# Mutating a nanobody against Propionibacterial-sounding hemerythrin

The surface that this nanobody covered on hemerythrin from *Propionivibrio* consisted mainly of two helical stretches and the loop between them. Aliphatic and aromatic side chains lay among acidic and basic ones, so the site offered both nonpolar packing and polar partners. Every structure described here was predicted, and every change in binding was computed from those structures rather than measured.

Target sequence: MDSDSVRPYVWRTDFELGIPLIDDQHRVLVKMINEAHHRLNGDPSAAEVSEIVNGLLSYADYHFETEERYAVEYGYDRAHGVAYAEHISEHRAFARDVADVARRLAAGERVETPALLTYLRRWLTDHILELDRRIGDFAGALD

Starting nanobody sequence: DVQLVESGGGLVQPGGSLRLSCAASESSISDLALAWYRQGPGEQRELVAVISSNGNLFYADSVKGRFTISRDNAKNMVYLLMSNLRPEDTAVYYCNRLLYVPWGQGTQVTVSS

The two are predicted to dock like this:
């Protein structure tokens, strides 16, 4: 049994990048995933799933804009252009892939809610620890 | 609508390797996020691996480092290479669009006791 879909998504100390606004936005995303877990625990209506998916996508887009702006302000894009391009590509792929789920919901299709929660949790964890950490490390080395 | 058919399952000893295939037809998979899922005896179906529309890879913790998902858009194929197999990997494996509900028949993987 995969326990990711049945356990609370808990803030971890190794999520801390040291960039207060980004760290706060990551905390919001963790809370949103936990709330989604709670609300989708039963047999949610298509409208409930759609509301949750669209809300997460909307906040994620806002957060991605903030991250991308901070990376440029720190000079990460100029110092590590390949890594920055990879980071942007991951943001765009997430948005595209989740928007596809939203389109399917709007068309009346059902989604696998335990798999949705596992995917969101796994995506955010890997994104923070692998890609966002690079920005945090870069910013911490300035001065 | 894209149609996906899994194959490549079988009986394998612990520590062994196996490659699962997923053949797509009716439509191209080029713009789709695709995933492998599995369902063990008496268990709920779980997400195992995802390959995003952009080629980014995600894995469940239980298989990270042992399984590799890949795609060949030109052949309209998705693969799951499974290494260092364990008895708890025994399951029916399904290939599908990310989070899509209608499921195919799947392909059985049994890691020998």
């Amino acid at each position: 049994m995969d326990s990711d879909s049945v356990r609370p998504y808990v803030w971890r100390t190794d999520f801390e990048l040291g960039i207060p606004l980004i760290d706060d936005q990551h905390r919001v995303l963790v809370k949103m995933i936990n709330e989604a877990h709670h609300r989708l625990n039963g047999d949610p209506s298509a409208a409930e799933v759609s509301e949750i998916v669209n809300g997460l996508l909307s906040y994620a887009d806002y957060h991605f804009e903030t991250e991308e702006r901070y990376a440029v302000e720190y000079g990460y894009d100029r110092a590590h252009g390949v890594a920055y391009a990879e980071h942007i590509s991951e943001h765009r792929a997430f948005a595209r892939d989740v928007a596809d789920v939203a389109r399917r919901l709007a068309a009346g299709e059902r989604v696998e809610t335990p798999a949705l929660l596992t995917y969101l949790r796994r995506w955010l964890t890997d994104h923070i620890l692998e890609l966002d950490r690079r920005i945090g490390d870069f910013a911490g080395a300035l001065d | 609508d894209v149609q996906l058919v899994e194959s490549g399952g079988g009986l394998v000893q612990p520590g062994g390797s196996l490659r699962l295939s997923c053949a797509a037809s009716e439509s191209s998979i080029s713009d789709l996020a695709l995933a492998w899922y599995r369902q063990g005896p008496g268990e709920q179906r779980e997400l195992v691996a995802v390959i995003s529309s952009n080629g980014n890879l995600f894995y469940a913790d239980s298989v990270k480092g042992r399984f590799t998902i890949s795609r060949d858009n030109a052949k309209n194929m998705v693969y799951l290479l499974m290494s260092n197999l364990r008895p708890e990997d025994t399951a029916v494996y399904y290939c599908n669009r990310l989070l899509y509900v209608p499921w195919g028949q799947g392909t059985q993987v049994t890691v020998s006791s």

Residues are numbered sequentially along each chain, not by an antibody scheme. In the starting design, the binder's CDR2 loop lay against target residues from S89 to D97 and reached across to Y119 and W123. CDR3 covered the target from D100 through the connecting loop to Y119, and framework residues added salt bridges and packing. Each variant was made from the best design so far and compared with it.

## CDR2 and CDR3 along the helices

The first variant, N54F in CDR2, was expected to hurt binding. The binder's N54 had hydrogen-bonded to target S89, including its backbone, and rested against A93. Phenylalanine has no side-chain donor or acceptor, so the loss of those bonds was a plausible cause, although the variant could not be placed on the target with confidence.

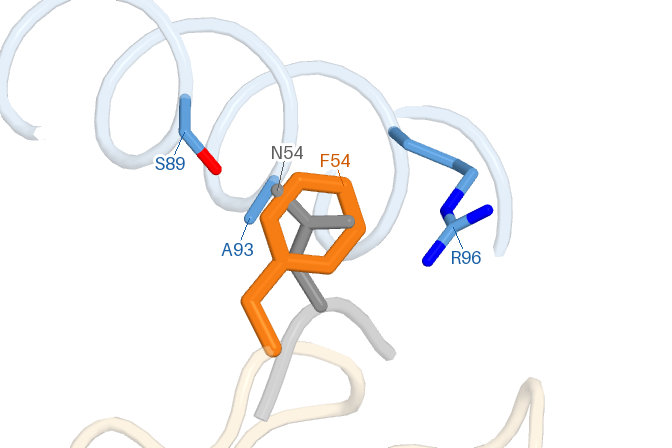
N54F beside target S89, A93 and R96, with the old side chain in gray, the new one in orange and target residues in blue. The close-ups each come from a single predicted structure, whose polar contacts are dashed; the text counts only contacts that most of the models share.

S53L and F58Y, made together in CDR2, were also expected to hurt. Binder S53 had hydrogen-bonded to target R96 and D97, while binder F58 had leaned on target Y119 and W123. Leucine removed a hydroxyl from a polar site, and tyrosine added one to an aromatic contact. No reliable pose emerged, and either mutation could have been responsible.

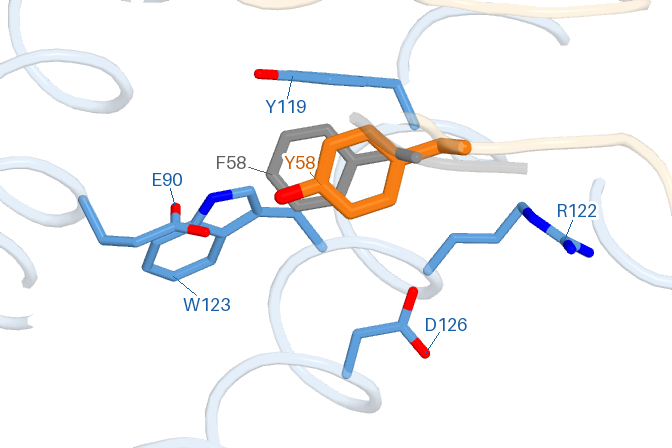
F58Y with target E90, Y119, R122, W123 and D126.

In CDR3, L98V was expected to hurt binding. The binder's L98 had packed against target Y119 while its backbone hydrogen-bonded to target R104. Valine is also hydrophobic, but it is shorter and branches next to the backbone, so it may have fallen short of the ring or shifted the loop. Its own contacts remained uncertain.

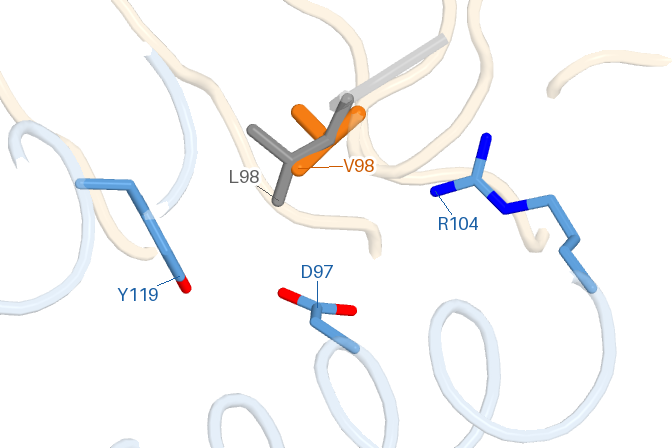
L98V laid onto the earlier design's pose, with target D97, R104 and Y119.

The prediction for N54Y, back in CDR2, was that it would hurt. Tyrosine can form hydrogen bonds, but its hydroxyl sits much farther from the backbone than the asparagine amide that had met target S89. Like phenylalanine, it gave no dependable pose, which suggested that a large ring suited this position poorly.

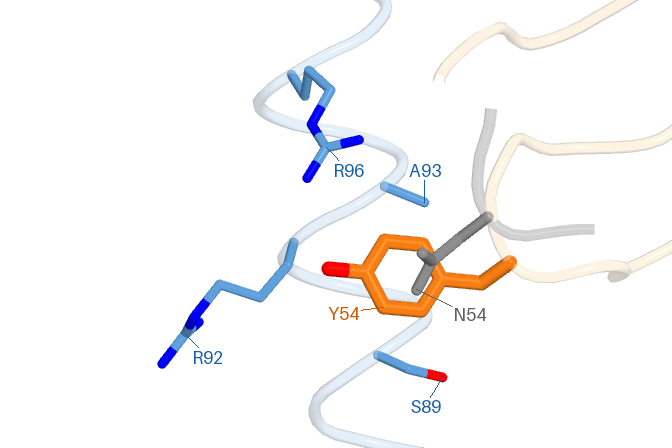
N54Y near target S89, R92, A93 and R96.

Pairing S52D in CDR2 with V101I in CDR3 was expected to hurt. Binder S52 had only grazed target A93 and D97, and binder V101 had rested on target R110 and V111. An aspartate near D97 could have been repelled, or the larger isoleucine could have crowded the target loop. With both mutations present and the pose unresolved, the cause stayed open. The starting design remained the best design so far.

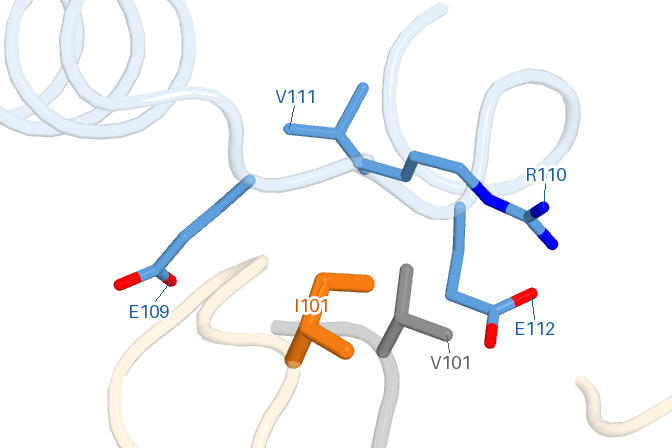
V101I against target E109, R110, V111 and E112.

## Around the target's Y119

F58M in CDR2 was expected to help binding. Methionine kept the phenylalanine's packing against target Y119 and W123 and also reached R122. A flexible, largely nonpolar chain can follow an uneven surface more closely than a rigid ring, which may explain the gain. Elsewhere, the backbone hydrogen bond between binder L99 and target E112 disappeared, so a better design did not have to preserve every contact. M58 was carried forward.

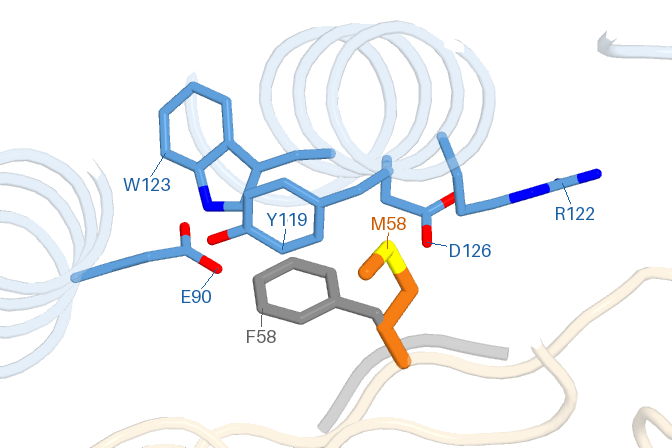
F58M among target E90, Y119, R122, W123 and D126.

On that background, L98Y in CDR3 was expected to hurt badly. Leucine's contact with target Y119 gave way to a complex with no trustworthy arrangement. Two aromatic rings can pack well, but only with enough room and a suitable angle, and this site may have offered neither.

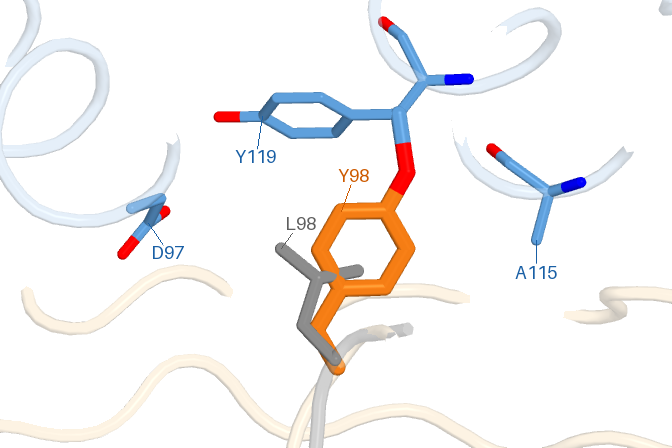
L98Y with target D97, A115 and Y119.

L98K, at the same position, was expected to do severe harm as well. Lysine might in principle have paired with nearby target D97, but no credible pose supported such a bridge. More likely, putting a charge where leucine had covered target Y119 cost the lysine its surrounding water without enough in return.

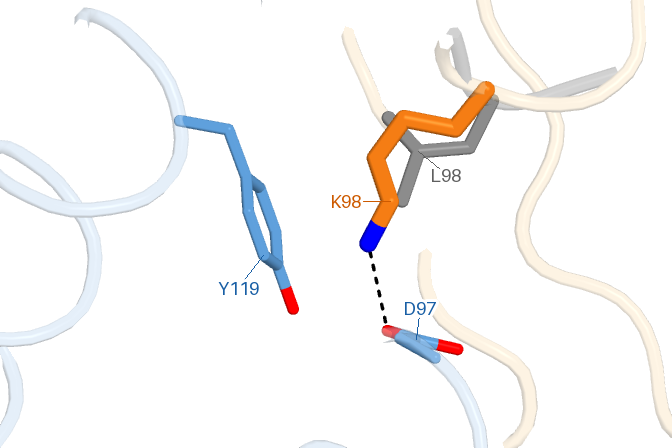
L98K with target D97 and Y119.

With L98R, binding was again expected to suffer greatly. Arginine can stack on aromatic rings, yet nothing could be reliably modelled in place of leucine's packing on target Y119. Smaller, aromatic and positively charged replacements had now all fared worse, which pointed to a need for both leucine's shape and its nonpolar character.

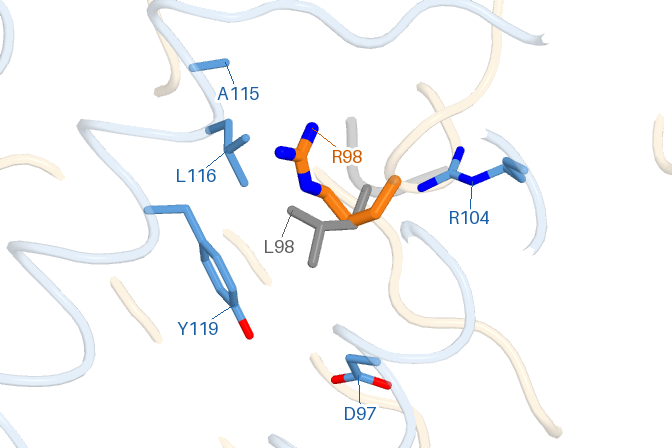
L98R laid onto the earlier design's pose, with target D97, R104, A115, L116 and Y119.

## CDR2 between the target's D97 and R122

The CDR2 mutation S52Y was expected to hurt a great deal. Serine had made only glancing contact with target A93 and D97, and the tyrosine variant had no well-defined placement. A residue that contributes little contact does not necessarily have space beside it, and here the ring may have pushed CDR2 away from the helix.

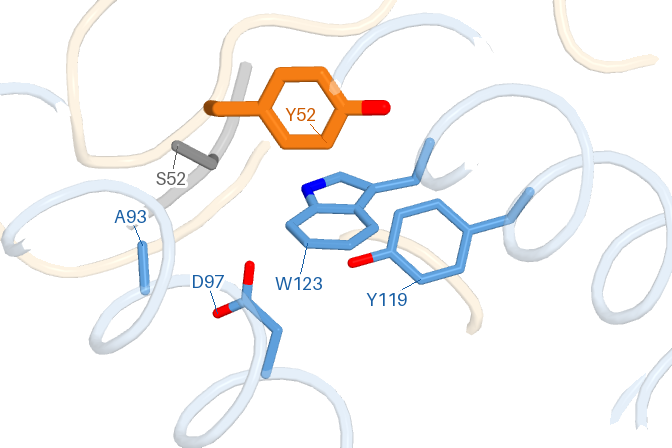
S52Y with target A93, D97, Y119 and W123.

One position along, S53P was expected to hurt severely. Proline has neither a hydroxyl nor a backbone NH, so it was poorly equipped to keep serine's hydrogen bonds to target R96 and D97. It also restricts the backbone and may have distorted the loop, though the predicted complex was too uncertain to show this.

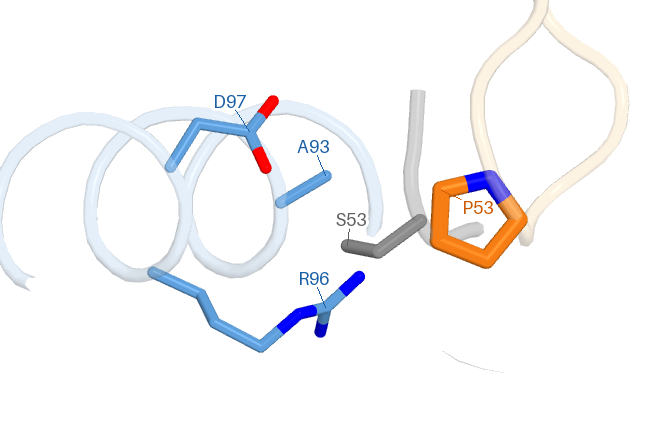
S53P beside target A93, R96 and D97.

M58D was expected to hurt binding. Aspartate still touched target R122 and formed a salt bridge with it, and the backbone bond from binder L99 to target E112 returned. However, the packing against target Y119 and W123 was lost, and the new carboxylate sat close to the like charge of target D126. The salt bridge apparently did not make up for the lost aromatic contact and the repulsion.

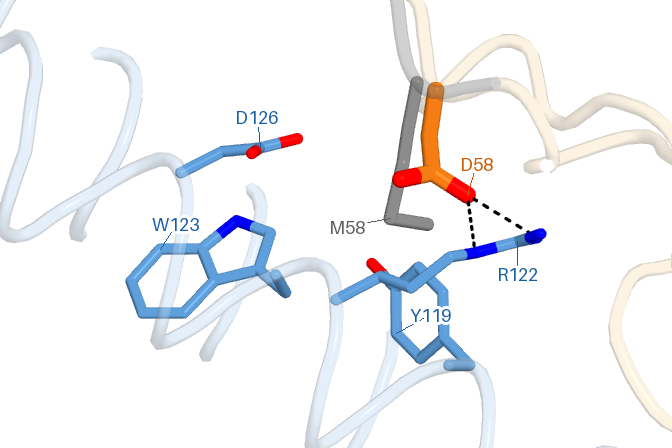
M58D with target Y119, R122, W123 and D126.

Exchanging one polar residue for another, S53N was expected to hurt too. Asparagine hydrogen-bonded to target R96 and packed against it, but lacked serine's bond to target D97. The backbone bond between binder L99 and target E112 reappeared here as well, without rescuing the variant. Serine's short reach seemed better matched to engaging R96 and D97 together.

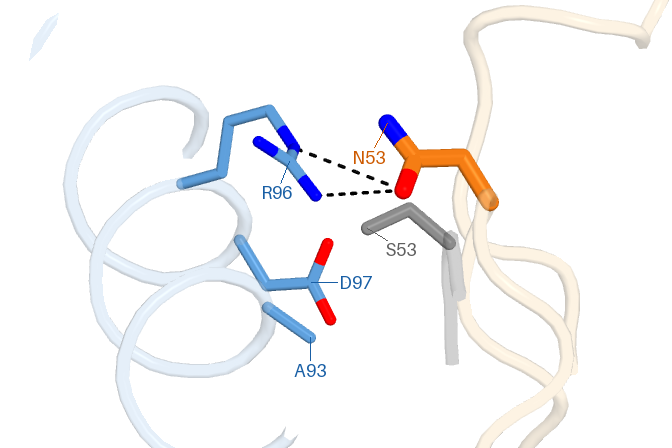
S53N beside target A93, R96 and D97.

## CDR3 at the connecting loop, and the flank of CDR2

L99K in CDR3 was expected to hurt substantially. The binder's L99 had nestled among target V101, A115 and L116, all nonpolar. The lysine variant could not be positioned reliably, probably because this patch offered nothing to compensate a buried charge. The best design so far still carried F58M alone.

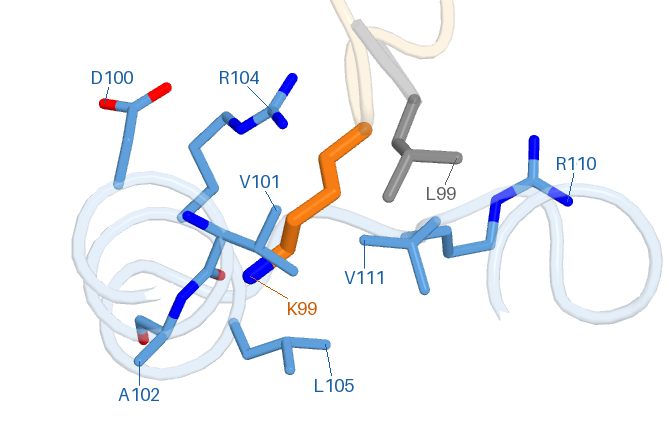
L99K laid onto the earlier design's pose, with target D100, V101, A102, R104, L105, R110 and V111.

Together, N56G in CDR2 and V101T in CDR3 were expected to help. Binder N56 had touched target E90, whereas glycine made no consistent contact. Binder V101 had packed on target R110 and V111, and threonine kept the V111 contact while hydrogen-bonding to the backbone of R110. Threonine has nearly the shape of valine but carries a hydroxyl, which suits a loop with exposed backbone. Glycine might also have eased the CDR2 turn, so neither mutation could take the credit alone. Both were carried forward.

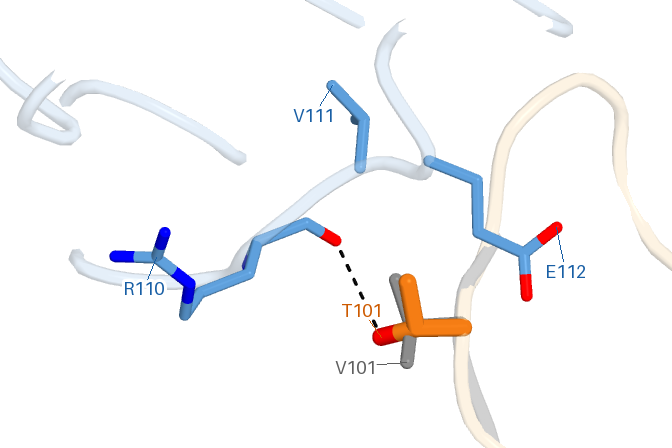
V101T against target R110, V111 and E112.

Y100K in CDR3 was expected to help greatly. Tyrosine had lain against target R104, and lysine kept that contact while adding a salt bridge to target E109. Its long hydrocarbon stem and charged tip seemed to serve these separate purposes. Other contacts appeared too: binder L99 packed on target V111, and the backbones of binder T101 and Y59 hydrogen-bonded to target E109 and R122, respectively. The gain may therefore have reflected a closer overall fit as well as the charge pair. This variant became the best design so far.

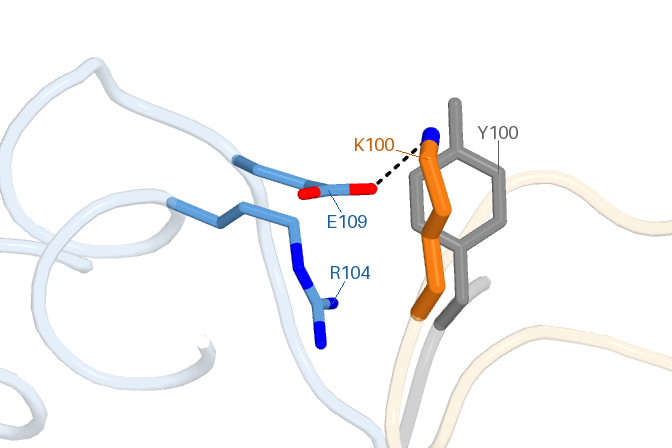
Y100K with target R104 and E109.

The combination of M58Q in CDR2 and R97D in CDR3 was expected to hurt heavily. Binder M58 had packed on target Y119, R122 and W123. Binder R97 had formed a salt bridge with target D100, while lying near the like charge of target R104. Reversing the charge might have relieved that repulsion, but would have set an acid against D100, and glutamine brought a polar amide to the aromatic patch. No convincing pose was found, and the two effects could not be separated.

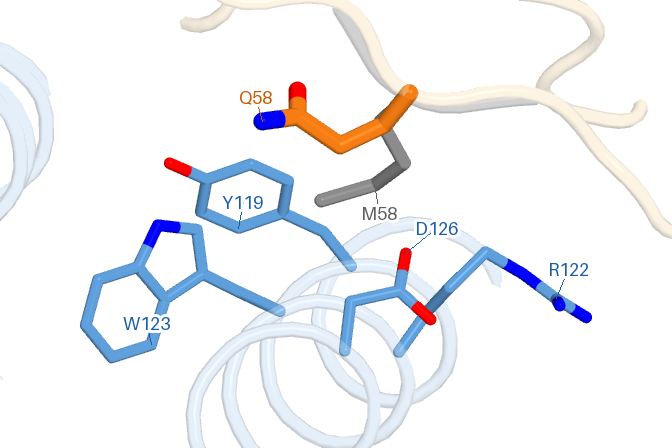
M58Q laid onto the earlier design's pose, with target Y119, R122, W123 and D126.

K100L in CDR3 was expected to hurt binding. Leucine preserved the packing on target R104 but could not form the salt bridge to E109. Neighbouring contacts shifted: binder L98 lost its backbone bond to target R104, binder L99 left target V111, and binder T101 lost its backbone bond to target E109. In exchange, binder R97 packed on R104, and L99 and T101 made backbone bonds to target E112 and R110. Since tyrosine and leucine both touched R104 and both fared worse than lysine, the positive charge was the likely advantage. K100 was retained.

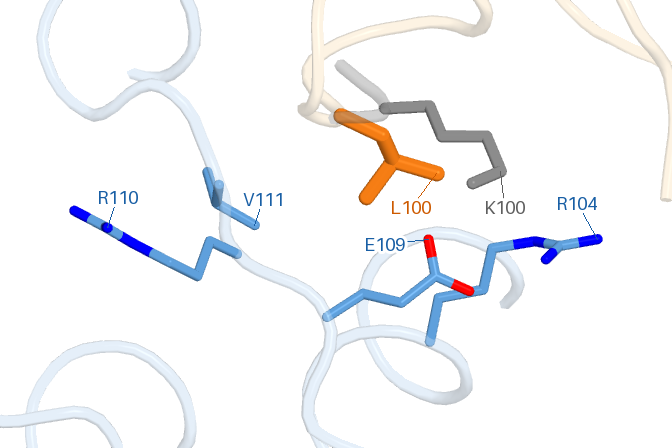
K100L with target R104, E109, R110 and V111.

## The interface as a whole

The best design overall carried N56G, F58M, Y100K and V101T. Together these mutations were expected to help greatly relative to the starting nanobody, and the interface was predicted with confidence.

Final nanobody sequence: DVQLVESGGGLVQPGGSLRLSCAASESSISDLALAWYRQGPGEQRELVAVISSNGGLMYADSVKGRFTISRDNAKNMVYLLMSNLRPEDTAVYYCNRLLKTPWGQGTQVTVSS

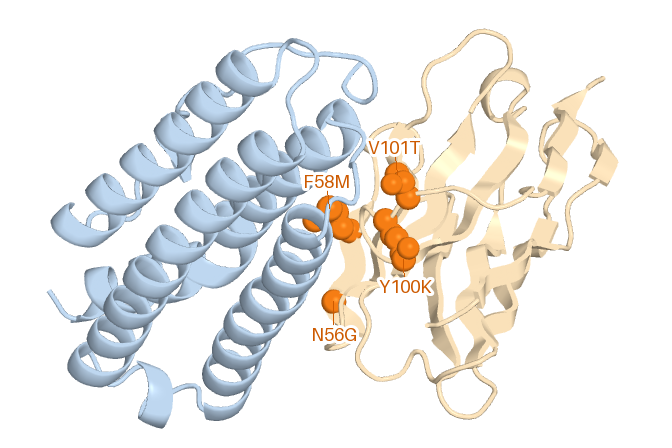
The whole final complex, with the target in pale blue, the binder in pale orange and side chains that differ from the start as orange spheres.

The predictions favored a binder that covered the surface around target Y119 with well-fitted nonpolar side chains. That meant leucine at binder position 98, leucine at 99 against target V101, V111, A115 and L116, and methionine at 58 across target Y119, R122 and W123. In CDR2, they favored compact polar residues, with S53 meeting target R96 and D97 and N54 meeting target S89.

Around this core, the predictions favored complementary charges, most clearly lysine at binder position 100 facing target E109. Binder R97, R45 and D61 kept their salt bridges to target D100, E112 and R122, respectively, although none was tested alone. Threonine at binder position 101 and glycine at 56 were supported only as a pair.

The predictions argued against aromatic rings at binder positions 52, 54 and 98, proline or asparagine at 53, valine at 98, and positive charge at 98 or 99. A new salt bridge was favored where the existing packing survived, as with lysine at 100, and disfavored where packing was given up for it, as with aspartate at 58.